Scientist: How does a binder cover a greasy surface that has charged side chains in and around it? That is the problem posed by this site on a GST N-terminal domain-containing protein from Oikopleura dioica.

The target sequence is: MSRSKLLLYGSASSSAARRVRAVLIYKNIEFEEIMIDIAKGDAKYKALVNPMGMVPAVKFPQSDSVLFESLPIMELINELYREKPILPKDPYELARCRQITEIVNSGMFQKPSIFKV

The starting minibinder, 84 residues long, is: MEEDLEELIEELIEAFEELLKILEEHVNKKVKFSKESLEIIKKAIKNGLFHPYNLIIMYDAKSESKFDEEKWNEILNKIEKLIN

Computed backbone of the complex, before any changes:
């Protein structure tokens, strides 16, 4: 049985893939990145890895399946690789941390200006 | 109720902008954290506002194409020391 590295399916221009890559680097996790050209599309990628055709997706060495969506991926990385935690343990702090992330991820935080007109 | 949420969002944006300014000055200009800046950072962390998980998301959202994983790793390591 081969001991595979974590595989990150990504793109240089994908902000969501950058999020996952940042966590992997922060935790000093060894990974291989496979570049997907999402602009042209990749039928083989869609058929074999991620039916949504989007990046990021991650193949964890501990599982035969692939996980996609940057936030679930980051959370699973944090559970499987316990050093340098990225989330607090206290359930109320955790809920607040996730609340803040939801606000940002919904697009409310996209403008560089602090004015919300 | 709608006004309360809108005020919370505005306060969150302002807190993040202030934190980002402090962190960027520390990393880019080698400026040490002032006593005031450290207090702001620690309060934000204690209130669940800024942990590596949501800081990565917020910084990426603000940075667009300027996100540098190696530089950001330096920032996150500084935050780790402050949390611990």
């Amino acid at each position: 049985m081969s001991r595979s590295k974590l595989l990150l399916y990504g793109s240089a221009s994908s902000s969501a893939a950058r999020r996952v890559r940042a966590v992997l680097i922060y935790k000093n996790i060894e990974f291989e990145e496979i570049m997907i050209d999402i602009a042209k599309g990749d039928a083989k990628y869609k058929a074999l890895v991620n039916p949504m055709g989007m990046v990021p997706a991650v193949k964890f060495p501990q599982s035969d399946s692939v996980l996609f969506e940057s936030l679930p991926i980051m959370e699973l990385i944090n559970e499987l690789y316990r050093e340098k935690p990225i989330l607090p343990k206290d359930p109320y702090e955790l809920a607040r941390c996730r609340q803040i992330t939801e606000i940002v991820n919904s697009g409310m935080f996209q403008k560089p200006s602090i004015f919300k007109v | 109720m709608e006004e309360d949420l809108e005020e919370l969002i505005e306060e969150l944006i302002e807190a993040f902008e202030e934190l980002l300014k402090i962190l960027e000055e520390h990393v880019n200009k080698k400026v040490k954290f002032s006593k005031e800046s450290l207090e702001i950072i620690k309060k934000a962390i204690k209130n669940g506002l800024f942990h590596p998980y949501n800081l990565i998301i917020m910084y990426d959202a603000k940075s667009e194409s300027k996100f540098d994983e190696e530089k950001w790793n330096e920032i996150l390591n500084k935050i780790e020391k402050l949390i611990n």

Colleague: It has to bury nonpolar groups while leaving charges with partners or water. Initially, binder helix 3 lies across the middle of the site, flanked by helices 1 and 4. All structures and outcomes here are computed, and none is confirmed by experiment. Each trial is compared with the best design so far, the parent sequence, and residues are the binder's unless I call them the target's.

Scientist: What do L12F, D60N and L76M do in the first trial?

Colleague: Predicted binding is reduced. In the parent sequence, L12 touches target I100, L76 touches target Y26, and D60 forms salt bridges with target R18 and R19. The variant cannot be placed reliably. Neutralizing D60 is a plausible cause, but the edits cannot be separated.

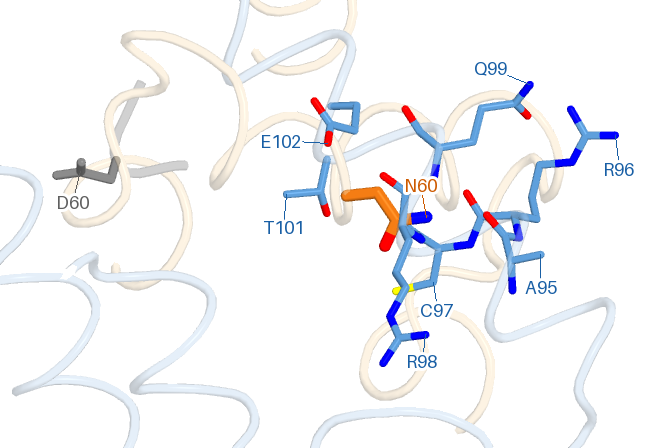
D60N is overlaid on the parent pose near target R96, C97 and T101, with the old side chain gray, the new one orange and target residues blue. Only one of the repeated predictions is pictured each time, with dashes for its possible hydrogen bonds; the text follows the consensus of the predictions, so the two can differ.

Scientist: What about E18D, in helix 1?

Colleague: Predicted binding is essentially unchanged. Neither acidic side chain holds a steady contact with the target in this pose, so shortening it appears to matter little. E18 stays.

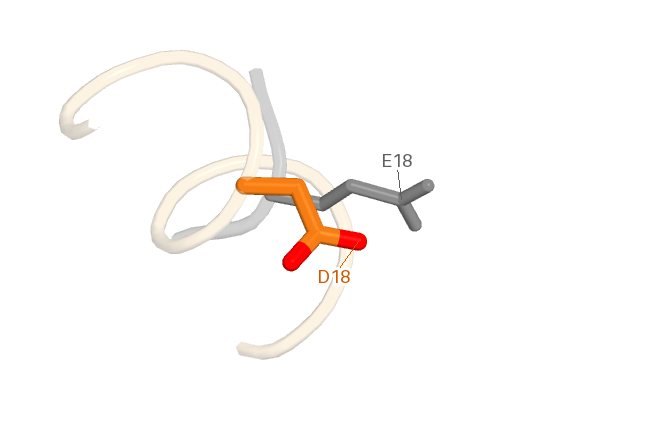
E18D is shown, with no target residue close enough to draw.

Scientist: And K46A with N73Q?

Colleague: That pair underperforms in silico. Position 46, in helix 2, has no lasting target contact either way. In helix 4, N73 rests against target I25, while the longer glutamine meets target Y26 instead. Contacts with target A22 and I100 are lost elsewhere, which may explain the decline.

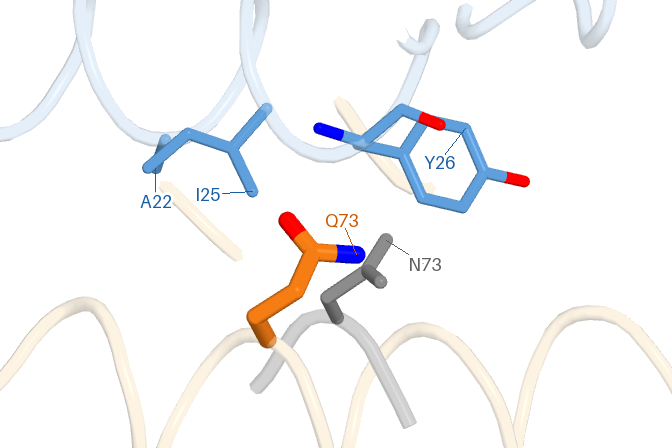
N73Q is shown beside target A22, I25 and Y26.

Scientist: How do G48Y, Y53R and D60Y fare?

Colleague: They give a large predicted loss. Loop residue G48 only grazes the target, but Y53 sits among target L71, M74, I86, L87, C97 and T101 and hydrogen-bonds to target E75. Arginine would bring charge into that mostly nonpolar pocket, while D60Y removes the charge that pairs with the target's arginines. No dependable pose emerges to show which matters more.

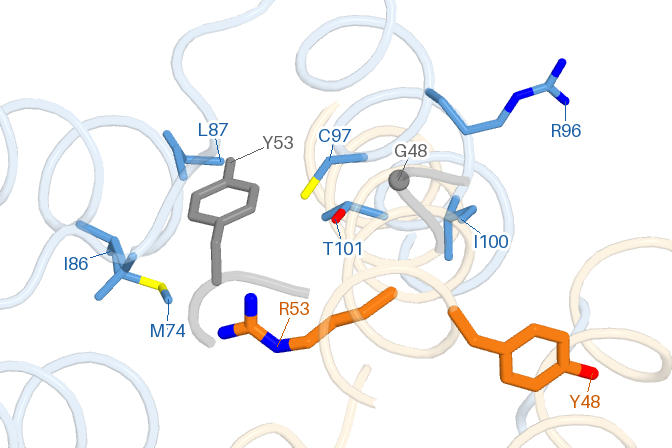
Y53R and G48Y are overlaid on the parent pose near target M74, I86, C97 and I100.

Scientist: What if Y53R comes with I13L?

Colleague: Predicted binding is again sharply reduced, and the placement is uncertain. I13 originally leans on target F109. Since leucine keeps that nonpolar character, losing the tyrosine ring is the likelier cause, though it is not isolated.

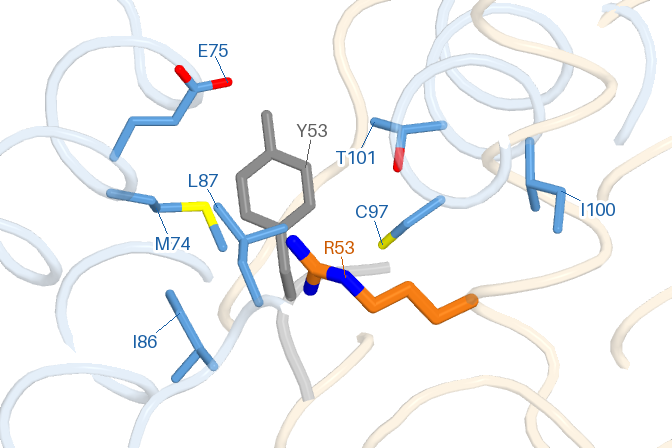
Y53R is overlaid on the parent pose near target M74, E75, I86 and L87.

Scientist: What does S65Q do?

Colleague: It makes no clear difference to predicted binding. This helix 3 serine only brushes target R18, and glutamine finds no stable partner, so little seems to be at stake.

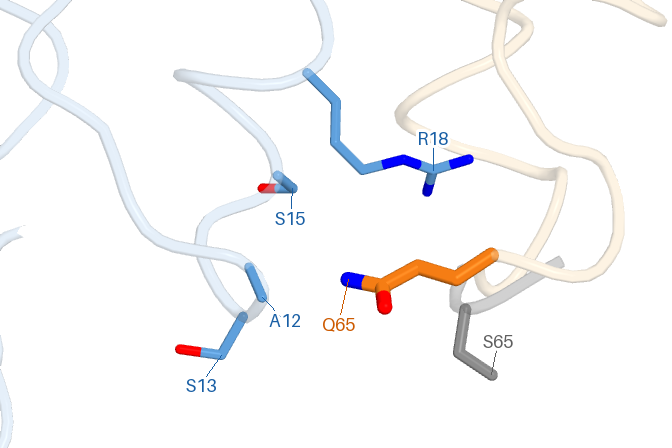
S65Q is shown near target S13, S15 and R18.

Scientist: And D60E alone?

Colleague: Predicted binding stays about level. Glutamate keeps the salt bridge to target R19, loses the one to target R18 and adds a hydrogen bond to target S15. Either acid appears to suit this position.

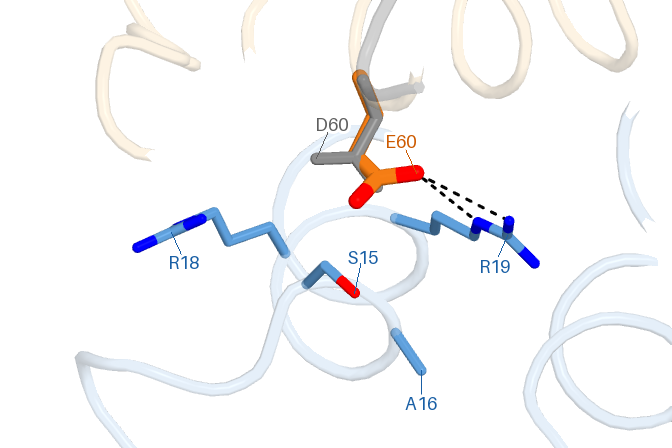
D60E is shown with target S15, R18 and R19.

Scientist: How about N73F?

Colleague: It brings a predicted loss, so the starting design remains the parent sequence. The ring keeps the contact with target I25 and adds target Y26, but E69 stops packing against target R21 and A22. The extra bulk may gain contact at a neighbor's expense.

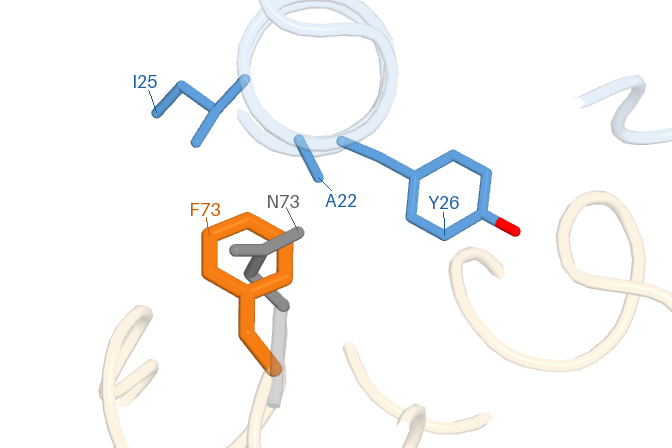
N73F is shown beside target A22, I25 and Y26.

Scientist: What happens with S37E, in helix 2?

Colleague: Predicted binding is greatly improved, and this becomes the parent sequence. Neither serine nor glutamate steadily touches the target, so direct contacts don't explain it. The binder does shift, however. In helix 1, L12 and I13 leave target I100 and F109, while E18 forms a salt bridge with target K84, L19 meets target Y26 and I22 meets target I25. The gain may come from this new seating.

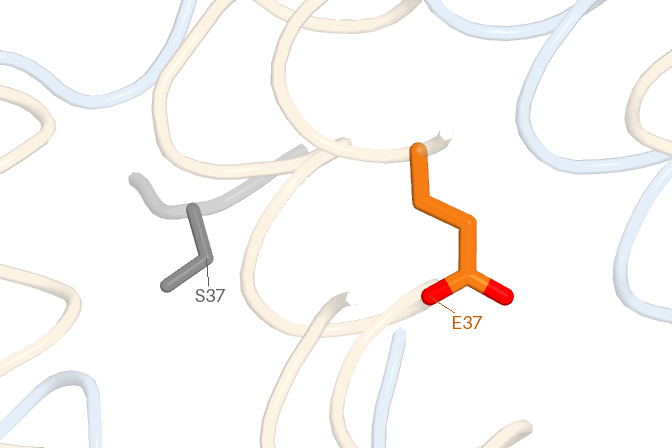
S37E is shown with the old binder overlaid on the new pose and no target residue close enough to draw.

Scientist: On that background, what do P52L, I56L and D60I do?

Colleague: They underperform badly in silico. In the parent sequence, P52 starts helix 3 against target Y26 and I86, I56 touches target R19, A22, V23 and M74, and D60 pairs with target R18 and R19. The variant has no trustworthy pose. Removing the acid or disturbing the start of the helix could be responsible.

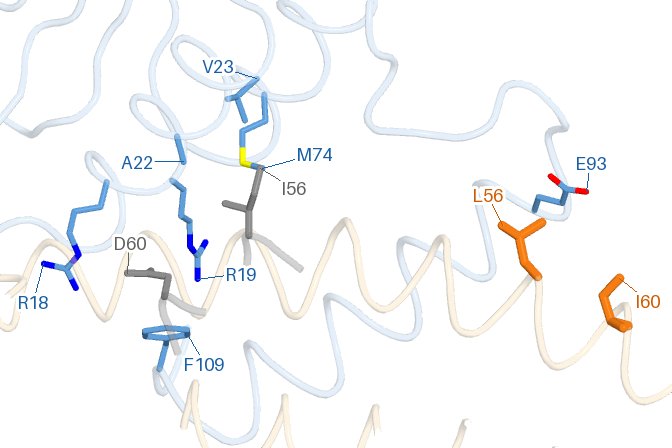
D60I and I56L are overlaid on the parent pose near target R18, R19, V23 and M74.

Scientist: And F50N, E64Q and L82H?

Colleague: The predicted loss is large. F50 lies against target I100, and L82 skims target I100 and I103, whereas their more polar replacements hold no steady contact. E64 hydrogen-bonds to target S15 and touches target F109, but glutamine only grazes target R18. Uncovering nonpolar surface probably contributes.

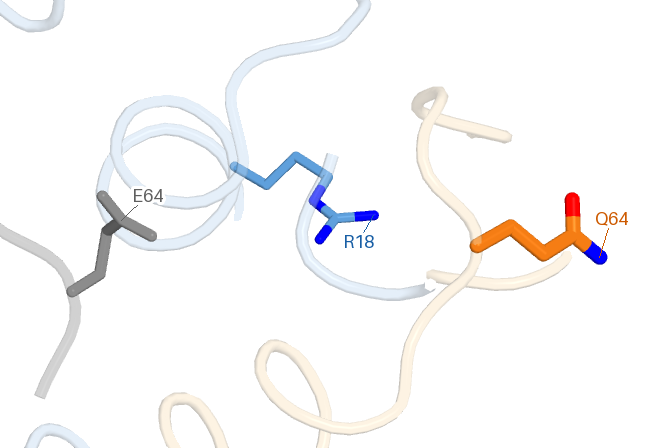
E64Q is shown near target R18, with the old binder overlaid on the new pose.

Scientist: What comes of Y53K with I57A?

Colleague: Predicted binding is greatly reduced, with no reliable placement. Lysine cannot reproduce the pocket-filling ring of Y53, and alanine lacks the reach of I57 toward target R19, L71, T101 and V104. Together they probably hollow out the core of the interface.

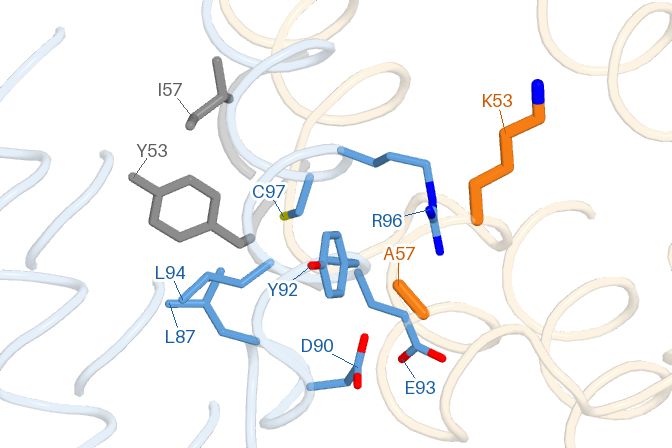
Y53K and I57A are overlaid on the parent pose near target L87, E93, L94 and C97.

Scientist: How about N54Y, D60N and K78Y?

Colleague: That variant falls far below the parent sequence in silico. N54 hydrogen-bonds to target T101 and the backbone of target C97, where tyrosine may not fit. D60N gives up the charge facing the target's arginines, and K78Y alters a contact with target I103. Without a credible pose, the cause stays open.

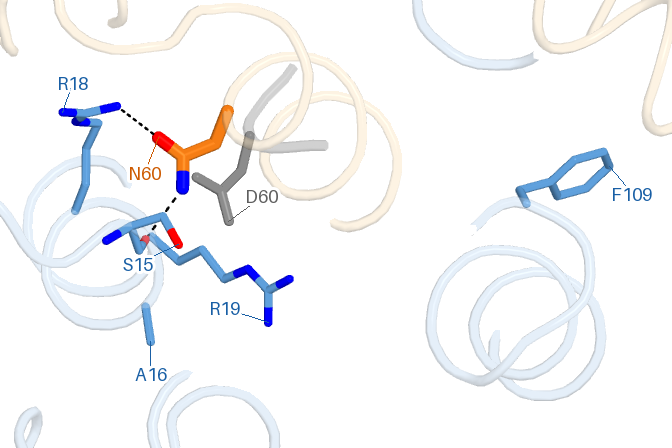
D60N is shown with target S15, R18, R19 and F109.

Scientist: What do V27G and S63I do?

Colleague: They yield a predicted gain, and both enter the parent sequence. Loop residue V27 touches target R18 and A22, and S63 hydrogen-bonds to target R18, yet both replacements merely brush that arginine. Elsewhere, A15 and E18 gain contact with target Y26, and I22 with target A22, while I56 loses target A22 and V23. Helix 1 may settle more closely, but neither edit can take the credit alone.

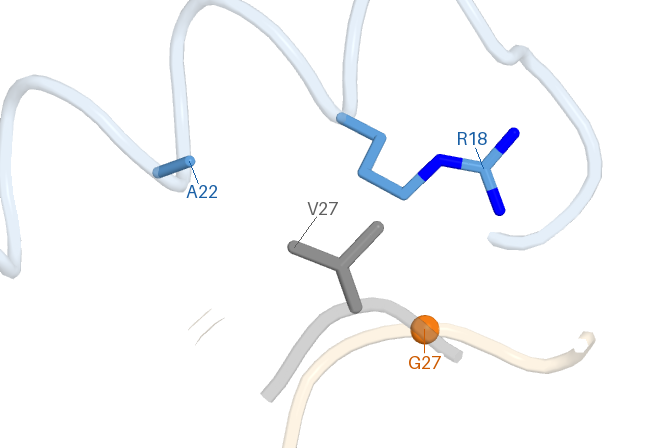
V27G is shown near target R18 and A22.

Scientist: And L12S, K30G and I56L?

Colleague: This set outperforms the parent sequence in silico and is carried forward. Positions 12 and 30 have no steady target contact before or after. L56 keeps isoleucine's contacts with target R19 and M74 and regains target V23, while H51 recovers target C97. Leucine's shape may fit better here, although the other edits could act indirectly.

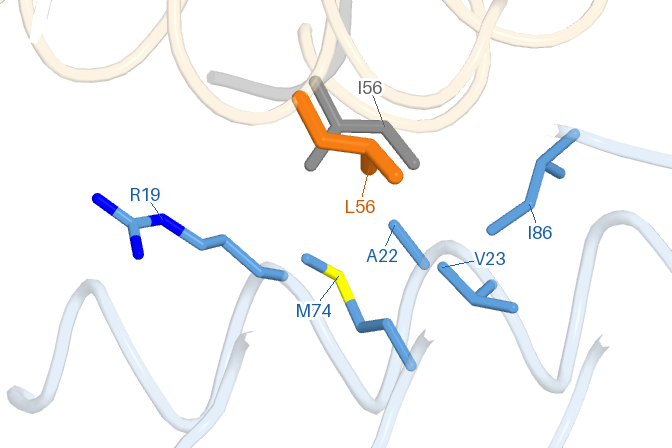
I56L is shown among target R19, A22, V23, M74 and I86.

Scientist: What about E18K and L19K?

Colleague: Predicted binding is strongly reduced. E18K loses the salt bridge to target K84 and the contact with target Y26. K19 still touches target Y26, adds target I25 and hydrogen-bonds to target N28, but puts its positive charge near target K84. Trading attraction for repulsion is a likely explanation.

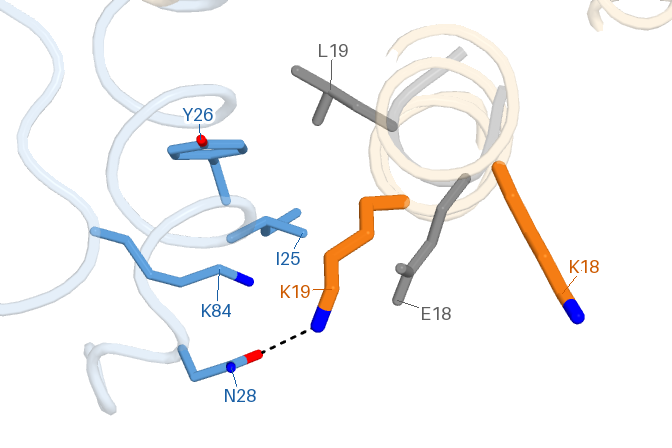
L19K and E18K are shown near target I25, Y26, N28 and K84, with the old binder overlaid on the new pose.

Scientist: How do I75W and K78Y fare, in helix 4?

Colleague: They produce a predicted loss. I75 fits against target V104, G107 and M108, whereas tryptophan retains only target V104. Position 78 touches target I103 either way. N54 also loses its hydrogen bond to target T101, suggesting that the added bulk unsettles helix 3.

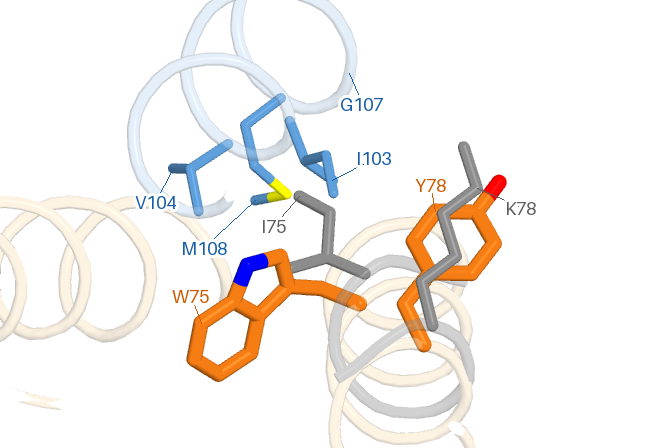
I75W and K78Y are shown with target I103, V104, G107 and M108.

Scientist: Which design comes out best overall?

Colleague: The one carrying L12S, V27G, K30G, S37E, I56L and S63I, which far outperforms the start in silico and has a confidently predicted interface.

Its sequence is: MEEDLEELIEESIEAFEELLKILEEHGNKGVKFSKEELEIIKKAIKNGLFHPYNLLIMYDAKIESKFDEEKWNEILNKIEKLIN

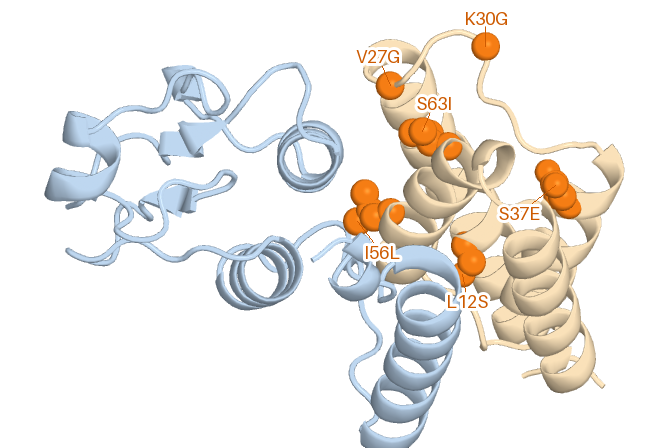
The final complex is shown with the target pale blue, the binder pale orange and side chains that differ from the start as orange spheres.

Scientist: So what does this target want from a binder?

Colleague: The predictions favor a core built on helix 3. Y53 fills a mostly nonpolar pocket and hydrogen-bonds to target E75, aliphatic L56 and I57 pack beside it, and compact, polar N54 bonds to target C97 and T101. Position 60 suits an acid, either aspartate or glutamate, facing target R19.

On one flank, they favor an acid at 18 near target K84, with nonpolar L19 and I22 against target Y26. On the other, they favor F50 over target I100 and a medium-sized aliphatic residue at 75 against target V104 and M108.

They disfavor positive charge at 18, 19 or 53, a neutral residue at 60, a shortened side chain at 57, and large rings at 54 or 75, though all of that is inferred from combined edits. Positions outside the interface deserve attention too, since S37E gives a large predicted gain without any steady target contact of its own.